Reshaping a nanobody against a DUF6455 protein

The starting design is a 126-residue nanobody that sets its CDR2 and CDR3 loops against a mostly helical surface of the target, a DUF6455 domain-containing protein from Donghicola. All structures and outcomes here are computed predictions, untested by experiment.

Target: MSVSERYDHHAKLVANMADTLGVDLLERMQRGELDGEDLRQMVHKCTGCTSPCDCANWLDANAQGSEVAPSYCRNADTFEQMKG

Starting binder: QVQLVESGGGSVQAGGSLRLSCAASGNTDSIQAVGWFRQAPGKEREGVAALIIEFHLKYYADSVKGRFTVSLDNAKNTVYLQMNSLKPEDTALYYCAASDEELLTGIGDENNYNYWGQGTQVTVSA

A model of the two together, with the target as the first chain:
Amino acid sequence: MSVSERYDHHAKLVANMADTLGVDLLERMQRGELDGEDLRQMVHKCTGCTSPCDCANWLDANAQGSEVAPSYCRNADTFEQMKG
Amino acid sequence: QVQLVESGGGSVQAGGSLRLSCAASGNTDSIQAVGWFRQAPGKEREGVAALIIEFHLKYYADSVKGRFTVSLDNAKNTVYLQMNSLKPEDTALYYCAASDEELLTGIGDENNYNYWGQGTQVTVSA
């Protein structure tokens, strides 16, 4: 079953943001700290973002990594909780 | 039904690179995860790399982290395994496998994969 292009685009943004912030989503899931529903909620929150182009540009500019998400990221608090 | 066909195997000297391809056909929309496994002579088959399609999450075995990269070309229904800095211990028959189940745990466990290719041989000489 294929997903919508918009959902898929935002799933990529969530995964790339996690990588940029040093959050290993898959490892957390393997440890039982995060489940598939949690990830789907994160993607859905991202689809409500009004700044997806800014997010994509920010990810390109910060490919080396960053300690904090951009302020407009709807998942910023979630990622901060995962970092500690 | 899903059919998987691997290609790109061959012989290379240590330090070299190879790119494996896994072309999927049939009911490919049902596939939720794709993995690469390998089996060296006299050893058990082991998970090498995998991709959870919905979330674009990637798994790598410790022995290949930093050297191998899994990727997906959804338009071509093809999964790739880029293998760099190859070592003689990477010599094995490499299999592509797919699952129509979400594998958020057990992604490296071959028993969770429904569909399998025939394998492509990779030989790395010292």
């Amino acid at each position: 079953m294929s997903v919508s292009e918009r959902y898929d685009h935002h799933a990529k943004l969530v995964a790339n943001m996690a990588d940029t912030l040093g959050v290993d989503l898959l490892e957390r899931m393997q440890r039982g700290e995060l489940d598939g529903e949690d990830l789907r909620q994160m993607v859905h929150k991202c689809t409500g973002c009004t700044s997806p182009c800014d997010c994509a540009n920010w990810l390109d500019a910060n490919a080396q990594g960053s300690e904090v998400a951009p302020s407009y990221c709807r998942n910023a608090d979630t990622f901060e909780q995962m970092k500690g | 039904q899903v059919q998987l066909v691997e290609s790109g195997g061959g012989s290379v000297q240590a330090g070299g690179s190879l790119r494996l391809s896994c072309a999927a056909s049939g009911n490919t929309d049902s596939i939720q995860a794709v993995g690469w496994f390998r089996q060296a002579p006299g050893k058990e088959r082991e998970g090498v790399a995998a991709l959870i399609i919905e979330f674009h999450l990637k798994y790598y075995a410790d022995s290949v982290k930093g050297r191998f990269t899994v990727s997906l070309d959804n338009a071509k229904n093809t999964v790739y395994l880029q293998m760099n800095s190859l070592k003689p211990e990477d010599t094995a028959l490499y299999y592509c496998a797919a699952s129509d189940e979400e594998l958020l745990t057990g992604i490296g466990d071959e028993n969770n994969y429904n569909y399998w290719g025939q394998g492509t041989q990779v030989t790395v000489s010292a």

Numbering runs sequentially along each chain, not by an antibody scheme. In CDR2, E54 meets target Y7 and R40, F55 lies against target L39, R40 and V43, and L57 rests on target L25 and L26. Binder H56 hydrogen-bonds to target D8 and touches A11 and K12 on that helix. CDR3 reaches target M29, Q30 and R40, while CDR1 catches target M1. Each trial modifies the best design so far, called the incumbent, and is judged against it.

1. Q: The backbone of binder D29 hydrogen-bonds to target M1, and binder I107 grazes target L26 and Q30. Is D29E with I107D harmful or helpful? A: Neither, by the prediction, and the starting design stays. E29 has no steady partner, and CDR3 loses its backbone bonds to target Q30 and its packing on target M29. New packing between binder I52 and target L26 may compensate.

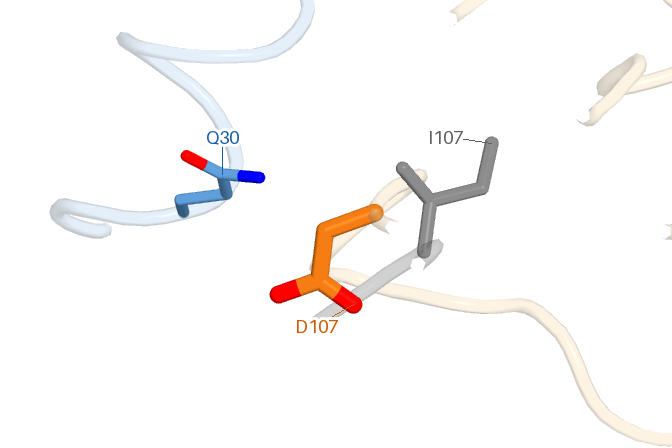
I107D near target Q30, with the old binder laid onto the new pose; close-ups show the old side chain in gray, the new in orange and target residues in blue. The close-ups each come from a single predicted structure, whose polar contacts are dashed; the description keeps to bonds found in a majority of the models.

2. Q: Binder E54 hydrogen-bonds to target Y7 and forms a salt bridge with target R40, while binder T105 leans on target Q30. Might E54T with T105S bind more poorly? A: Yes, poorer binding is expected. Both new residues only skim the target. Threonine is short and uncharged, so losing glutamate's polar links is a plausible cause, though T105S may contribute.

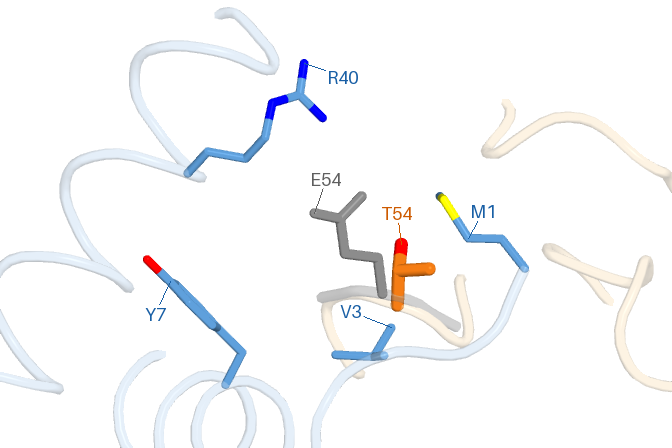
E54T with target M1, V3, Y7 and R40.

3. Q: L57Y replaces the leucine lying on target L25 and L26, and T105I the threonine against target Q30. Is binding tighter, looser or the same? A: Looser, as modelled. Y57 gains a hydrogen bond to target D24 and keeps target L26 but leaves L25, while I105 makes only glancing contact. An exposed hydrogen bond competes with water and may not repay the lost packing.

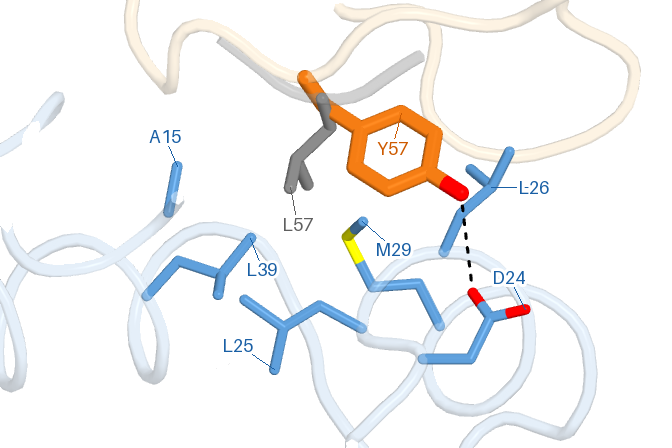
L57Y with target residues including D24, L25 and L26.

4. Q: E54F removes the partner of target Y7 and R40, and L104M alters a residue that touches target M29 and bonds through its backbone to target Q30. How is predicted binding affected? A: Negatively. F54 still lies on target Y7, M104 spreads over target M29, D35 and G36, and binder Y59 meets target L26. The added packing seems not to replace glutamate's hydrogen bond and charge pairing, although neither change is isolated.

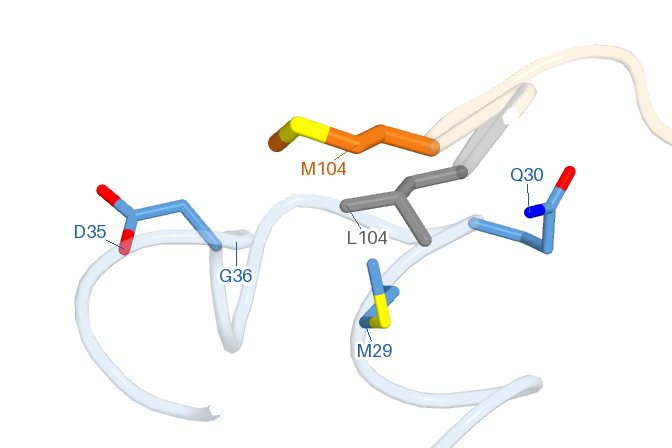
L104M with target M29, Q30, D35 and G36.

5. Q: Binder F55 sits against target L39, R40 and V43, and the backbone of binder G106 bonds to target Q30. Is F55D with G106L harmful or helpful? A: Very harmful, the prediction suggests. No reliable bound arrangement emerges, so there are no new contacts to read. Aspartate would bring charge onto a largely greasy patch, and leucine could strain a loop shaped by glycine; either might be responsible.

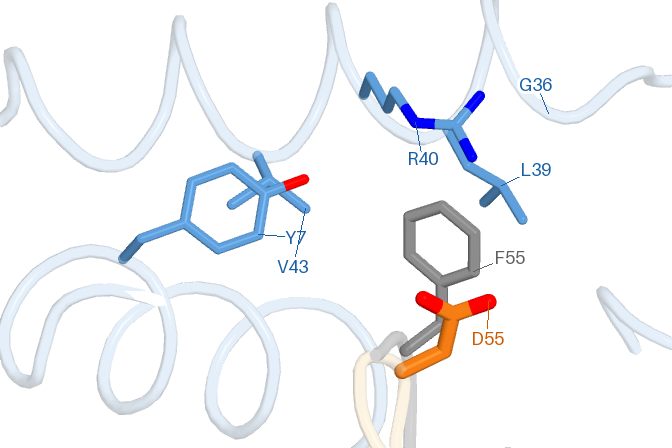
F55D, with the variant laid onto the earlier design's pose, near target L39, R40 and V43.

6. Q: E54D shortens the acid facing target Y7 and R40, and F55L trades the ring on target L39, R40 and V43 for an aliphatic group. Might this variant bind more poorly? A: Yes, much poorer binding is expected. The binder again cannot be placed with confidence. Both changes preserve broad chemical character, which suggests that reach and shape matter at one or both positions.

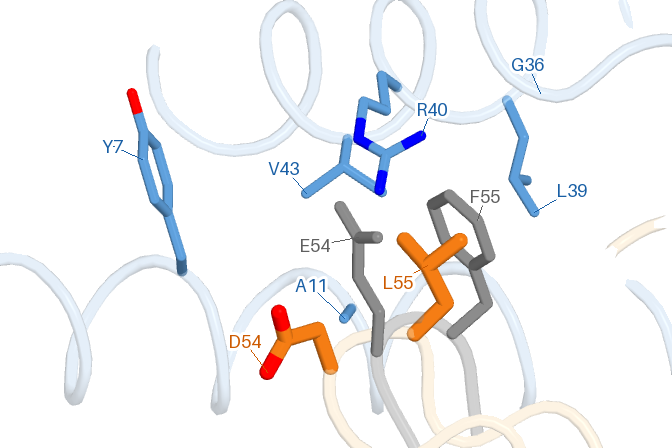
F55L and E54D with target residues including Y7, L39, R40 and V43.

7. Q: E54I alone puts a branched hydrocarbon where glutamate bonds to target Y7 and R40. What is the verdict: tighter, looser or the same? A: Looser, by computation. I54 touches target Y7 but makes neither the hydrogen bond nor the salt bridge. This isolates position 54 and suggests that nonpolar contact is a poor substitute for a carboxylate beside tyrosine and arginine.

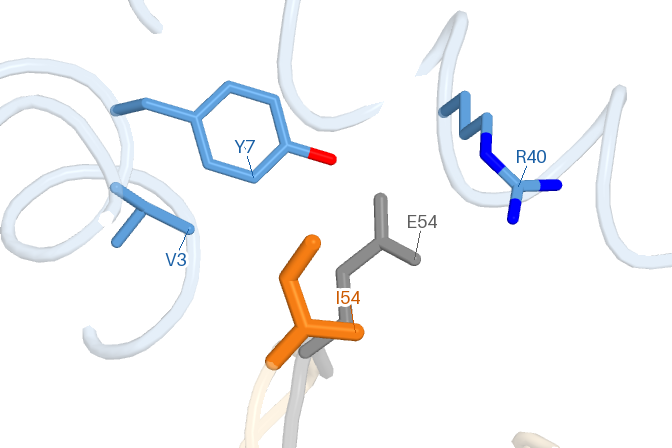
E54I with target V3, Y7 and R40.

8. Q: Binder L104 rests on target M29, its backbone bonded to target Q30. How is predicted binding affected by L104V? A: Positively, and this variant becomes the incumbent. V104 keeps the backbone bond but gives up the packing on target M29, so the contacts do not explain the gain. Perhaps a smaller side chain lets the loop settle more easily.

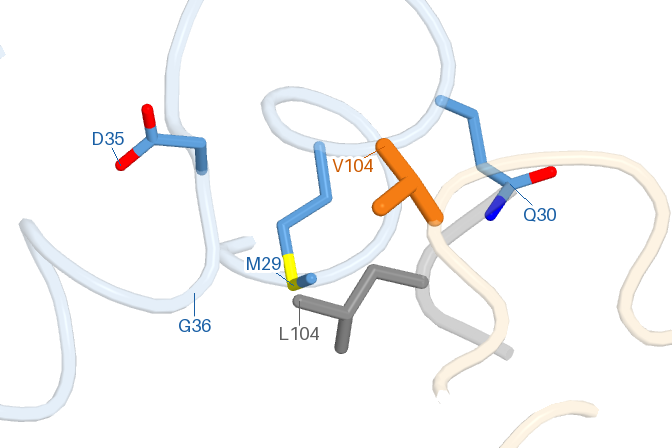
L104V with target M29, Q30, D35 and G36.

9. Q: In the new incumbent, E54 still holds target Y7 and R40, and F55 covers target G36, L39 and R40. Is E54W with F55T harmful or helpful? A: Harmful, as predicted binding goes. The binder shifts, W54 takes over phenylalanine's patch, and T55 keeps only target L39. Contacts form with target M1, S2 and D8, but the salt bridges to target R40 and some of the hold on target Q30 vanish. The new ring apparently cannot cover these losses.

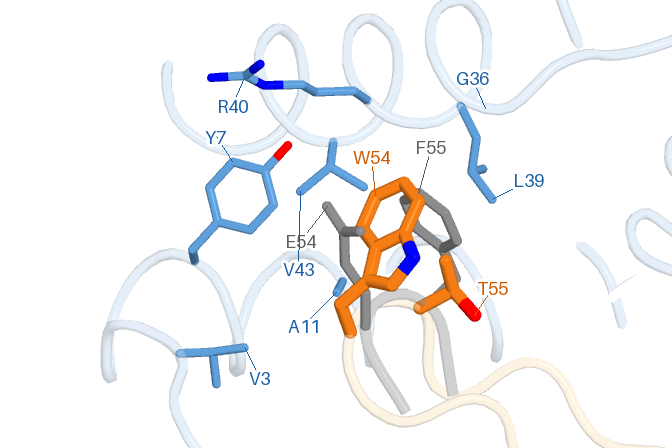
E54W and F55T with target residues including Y7, G36, L39 and R40.

10. Q: F55P removes the aromatic ring from target G36, L39 and R40, and V104I enlarges the residue whose backbone bonds to target Q30. Might binding be poorer? A: Yes, it is expected to be far poorer. The modelling finds no trustworthy placement. Proline restricts the backbone and lacks phenylalanine's broad face, a likely cause, though V104I may share the blame.

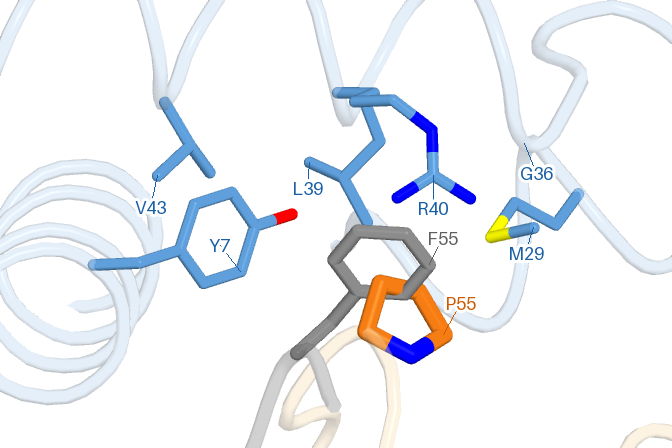
F55P with target residues including G36, L39, R40 and V43.

11. Q: Binder V104 bonds through its backbone to target Q30, while binder E110 has no lasting target contact. Do V104G and E110P make binding tighter, looser or the same? A: About the same in the model, so V104 stays. The backbone bonds from binder positions 104 and 106 to target Q30 disappear, and P110 finds no partner. Those bonds may be dispensable, as trial 1 also suggests.

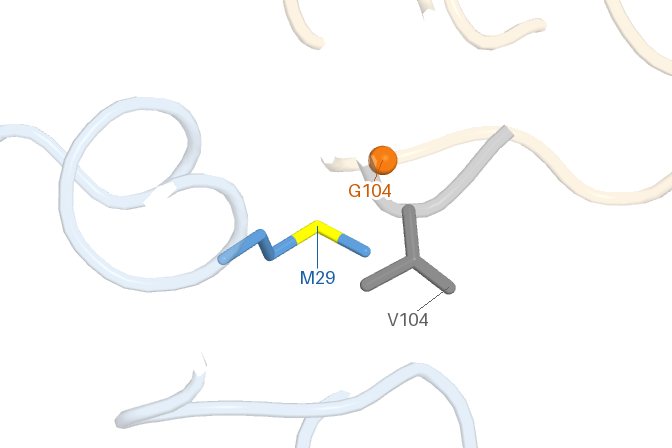
V104G beside target M29.

12. Q: Binder L103 only brushes target M29. How is predicted binding affected by L103Q? A: It isn't, really, and the incumbent stands. Q103 has no steady partner, as suits a peripheral position. Elsewhere, contacts gained at target M1 and S2 may offset losses at target A11 and Q30 and of the salt bridge between binder E102 and target R40.

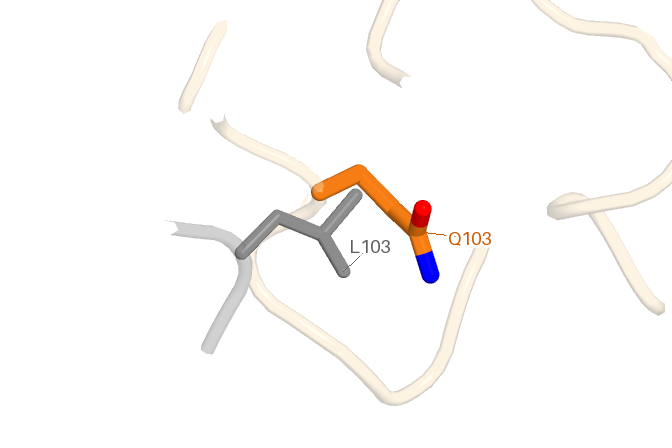
L103Q, with no target residue close enough to be drawn.

13. Q: In the incumbent, D29 has no stable target contact, and E102 forms a salt bridge with target R40. Is D29N with E102M harmful or helpful? A: Helpful, by the prediction, and both join V104 in the incumbent. N29 settles against target S2, while M102 merely grazes target M29 and R40. Framework N74 now hydrogen-bonds to target D8 and V104 touches target M29, though binder T105 and G106 release target Q30. The new contacts may outweigh the lost salt bridge, but neither change can be credited alone.

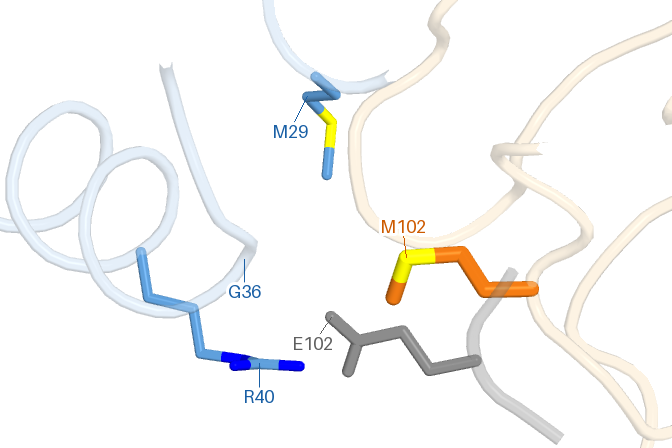
E102M with target M29, G36 and R40.

14. Q: Binder T28 just reaches target M1, and binder L57 lies on target L25 and L26. Might T28R with L57T bind more poorly? A: Yes, a large loss is expected. The binder shifts, R28 finds no steady partner, and T57 only skims target L26. Threonine is probably too small and polar for this leucine patch, though the arginine's effect cannot be separated.

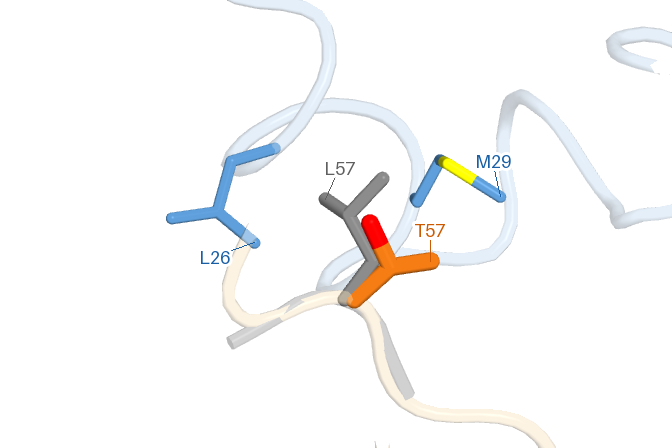
L57T near target L26 and M29, with the old binder laid onto the new pose.

15. Q: Binder V104 now rests on target M29 and Q30, keeping its backbone bond. What is the verdict on returning to leucine with V104L: tighter, looser or the same? A: Looser, as computed. L104 retains the bond and the contact with target M29, but no longer fits against target Q30. Valine thus beats leucine in two backgrounds, which supports a preference for a compact residue.

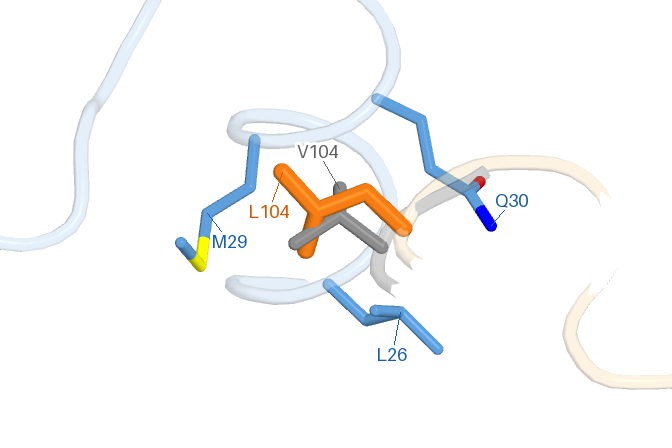
V104L with target L26, M29 and Q30.

16. Q: Binder L57 contacts target L25 and L26, and its neighbor K58 brushes target L26. How is predicted binding affected by L57I with K58D? A: Hardly at all, and neither is kept. I57 holds both leucines and adds target L39, binder Y59 meets target L26, and D58 stays marginal. Unlike tyrosine or threonine, isoleucine preserves leucine's size and greasiness, which probably explains the tolerance.

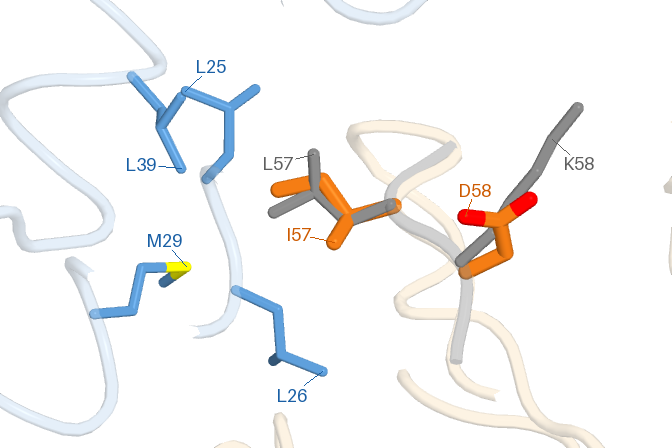
L57I and K58D with target L25, L26, M29 and L39.

17. Q: Binder T28 grazes target M1, against which binder I53 now rests. Is T28S with I53M harmful or helpful? A: Helpful, the prediction says, and both enter the incumbent. S28 and M53 contact target M1 much as their predecessors do, while binder F55 regains target V43 and binder L57 leaves target L26. Flexible methionine might let CDR2 seat better, but the contacts give no clear explanation and the changes are not separated.

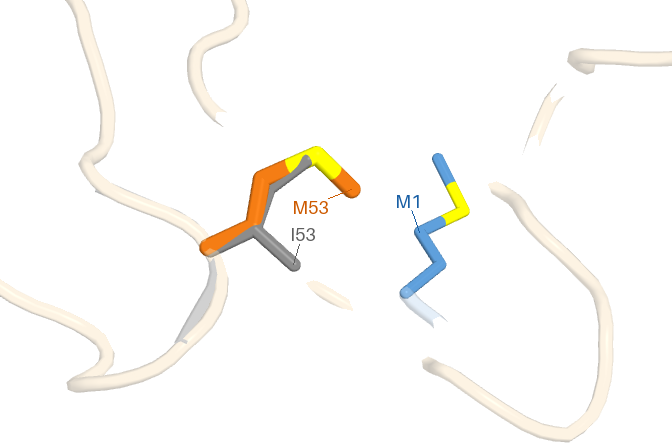
I53M beside target M1.

The best design overall carries T28S, D29N, I53M, E102M and L104V. It is predicted to bind far better than the start, and its interface is modelled with confidence.

Final binder: QVQLVESGGGSVQAGGSLRLSCAASGNSNSIQAVGWFRQAPGKEREGVAALIMEFHLKYYADSVKGRFTVSLDNAKNTVYLQMNSLKPEDTALYYCAASDEMLVTGIGDENNYNYWGQGTQVTVSA

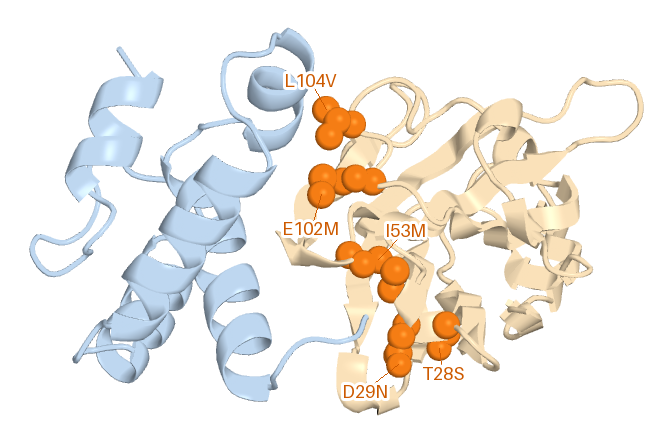
The whole final complex, with the target pale blue, the binder pale orange and side chains that differ from the start as orange spheres.

What does this target want from a binder? The predictions favor an interface carried by CDR2: glutamate at 54 to reach target Y7 and R40, phenylalanine at 55 to cover target G36, L39, R40 and V43, and leucine or isoleucine at 57 against target L25. Binder H56 and N74 hydrogen-bond to target D8, though neither is varied here. Around this core, the predictions favor compact valine at 104 beside target M29 and Q30. They also favor binder N29 and M53 near the target's N-terminus, with the caveat that these arrive paired with M102 and S28.

The predictions argue against removing the acid at 54 or restoring leucine at 104. On the evidence of paired changes, they also discourage shortening that acid, giving up the aromatic ring at 55, and placing tyrosine or threonine at 57.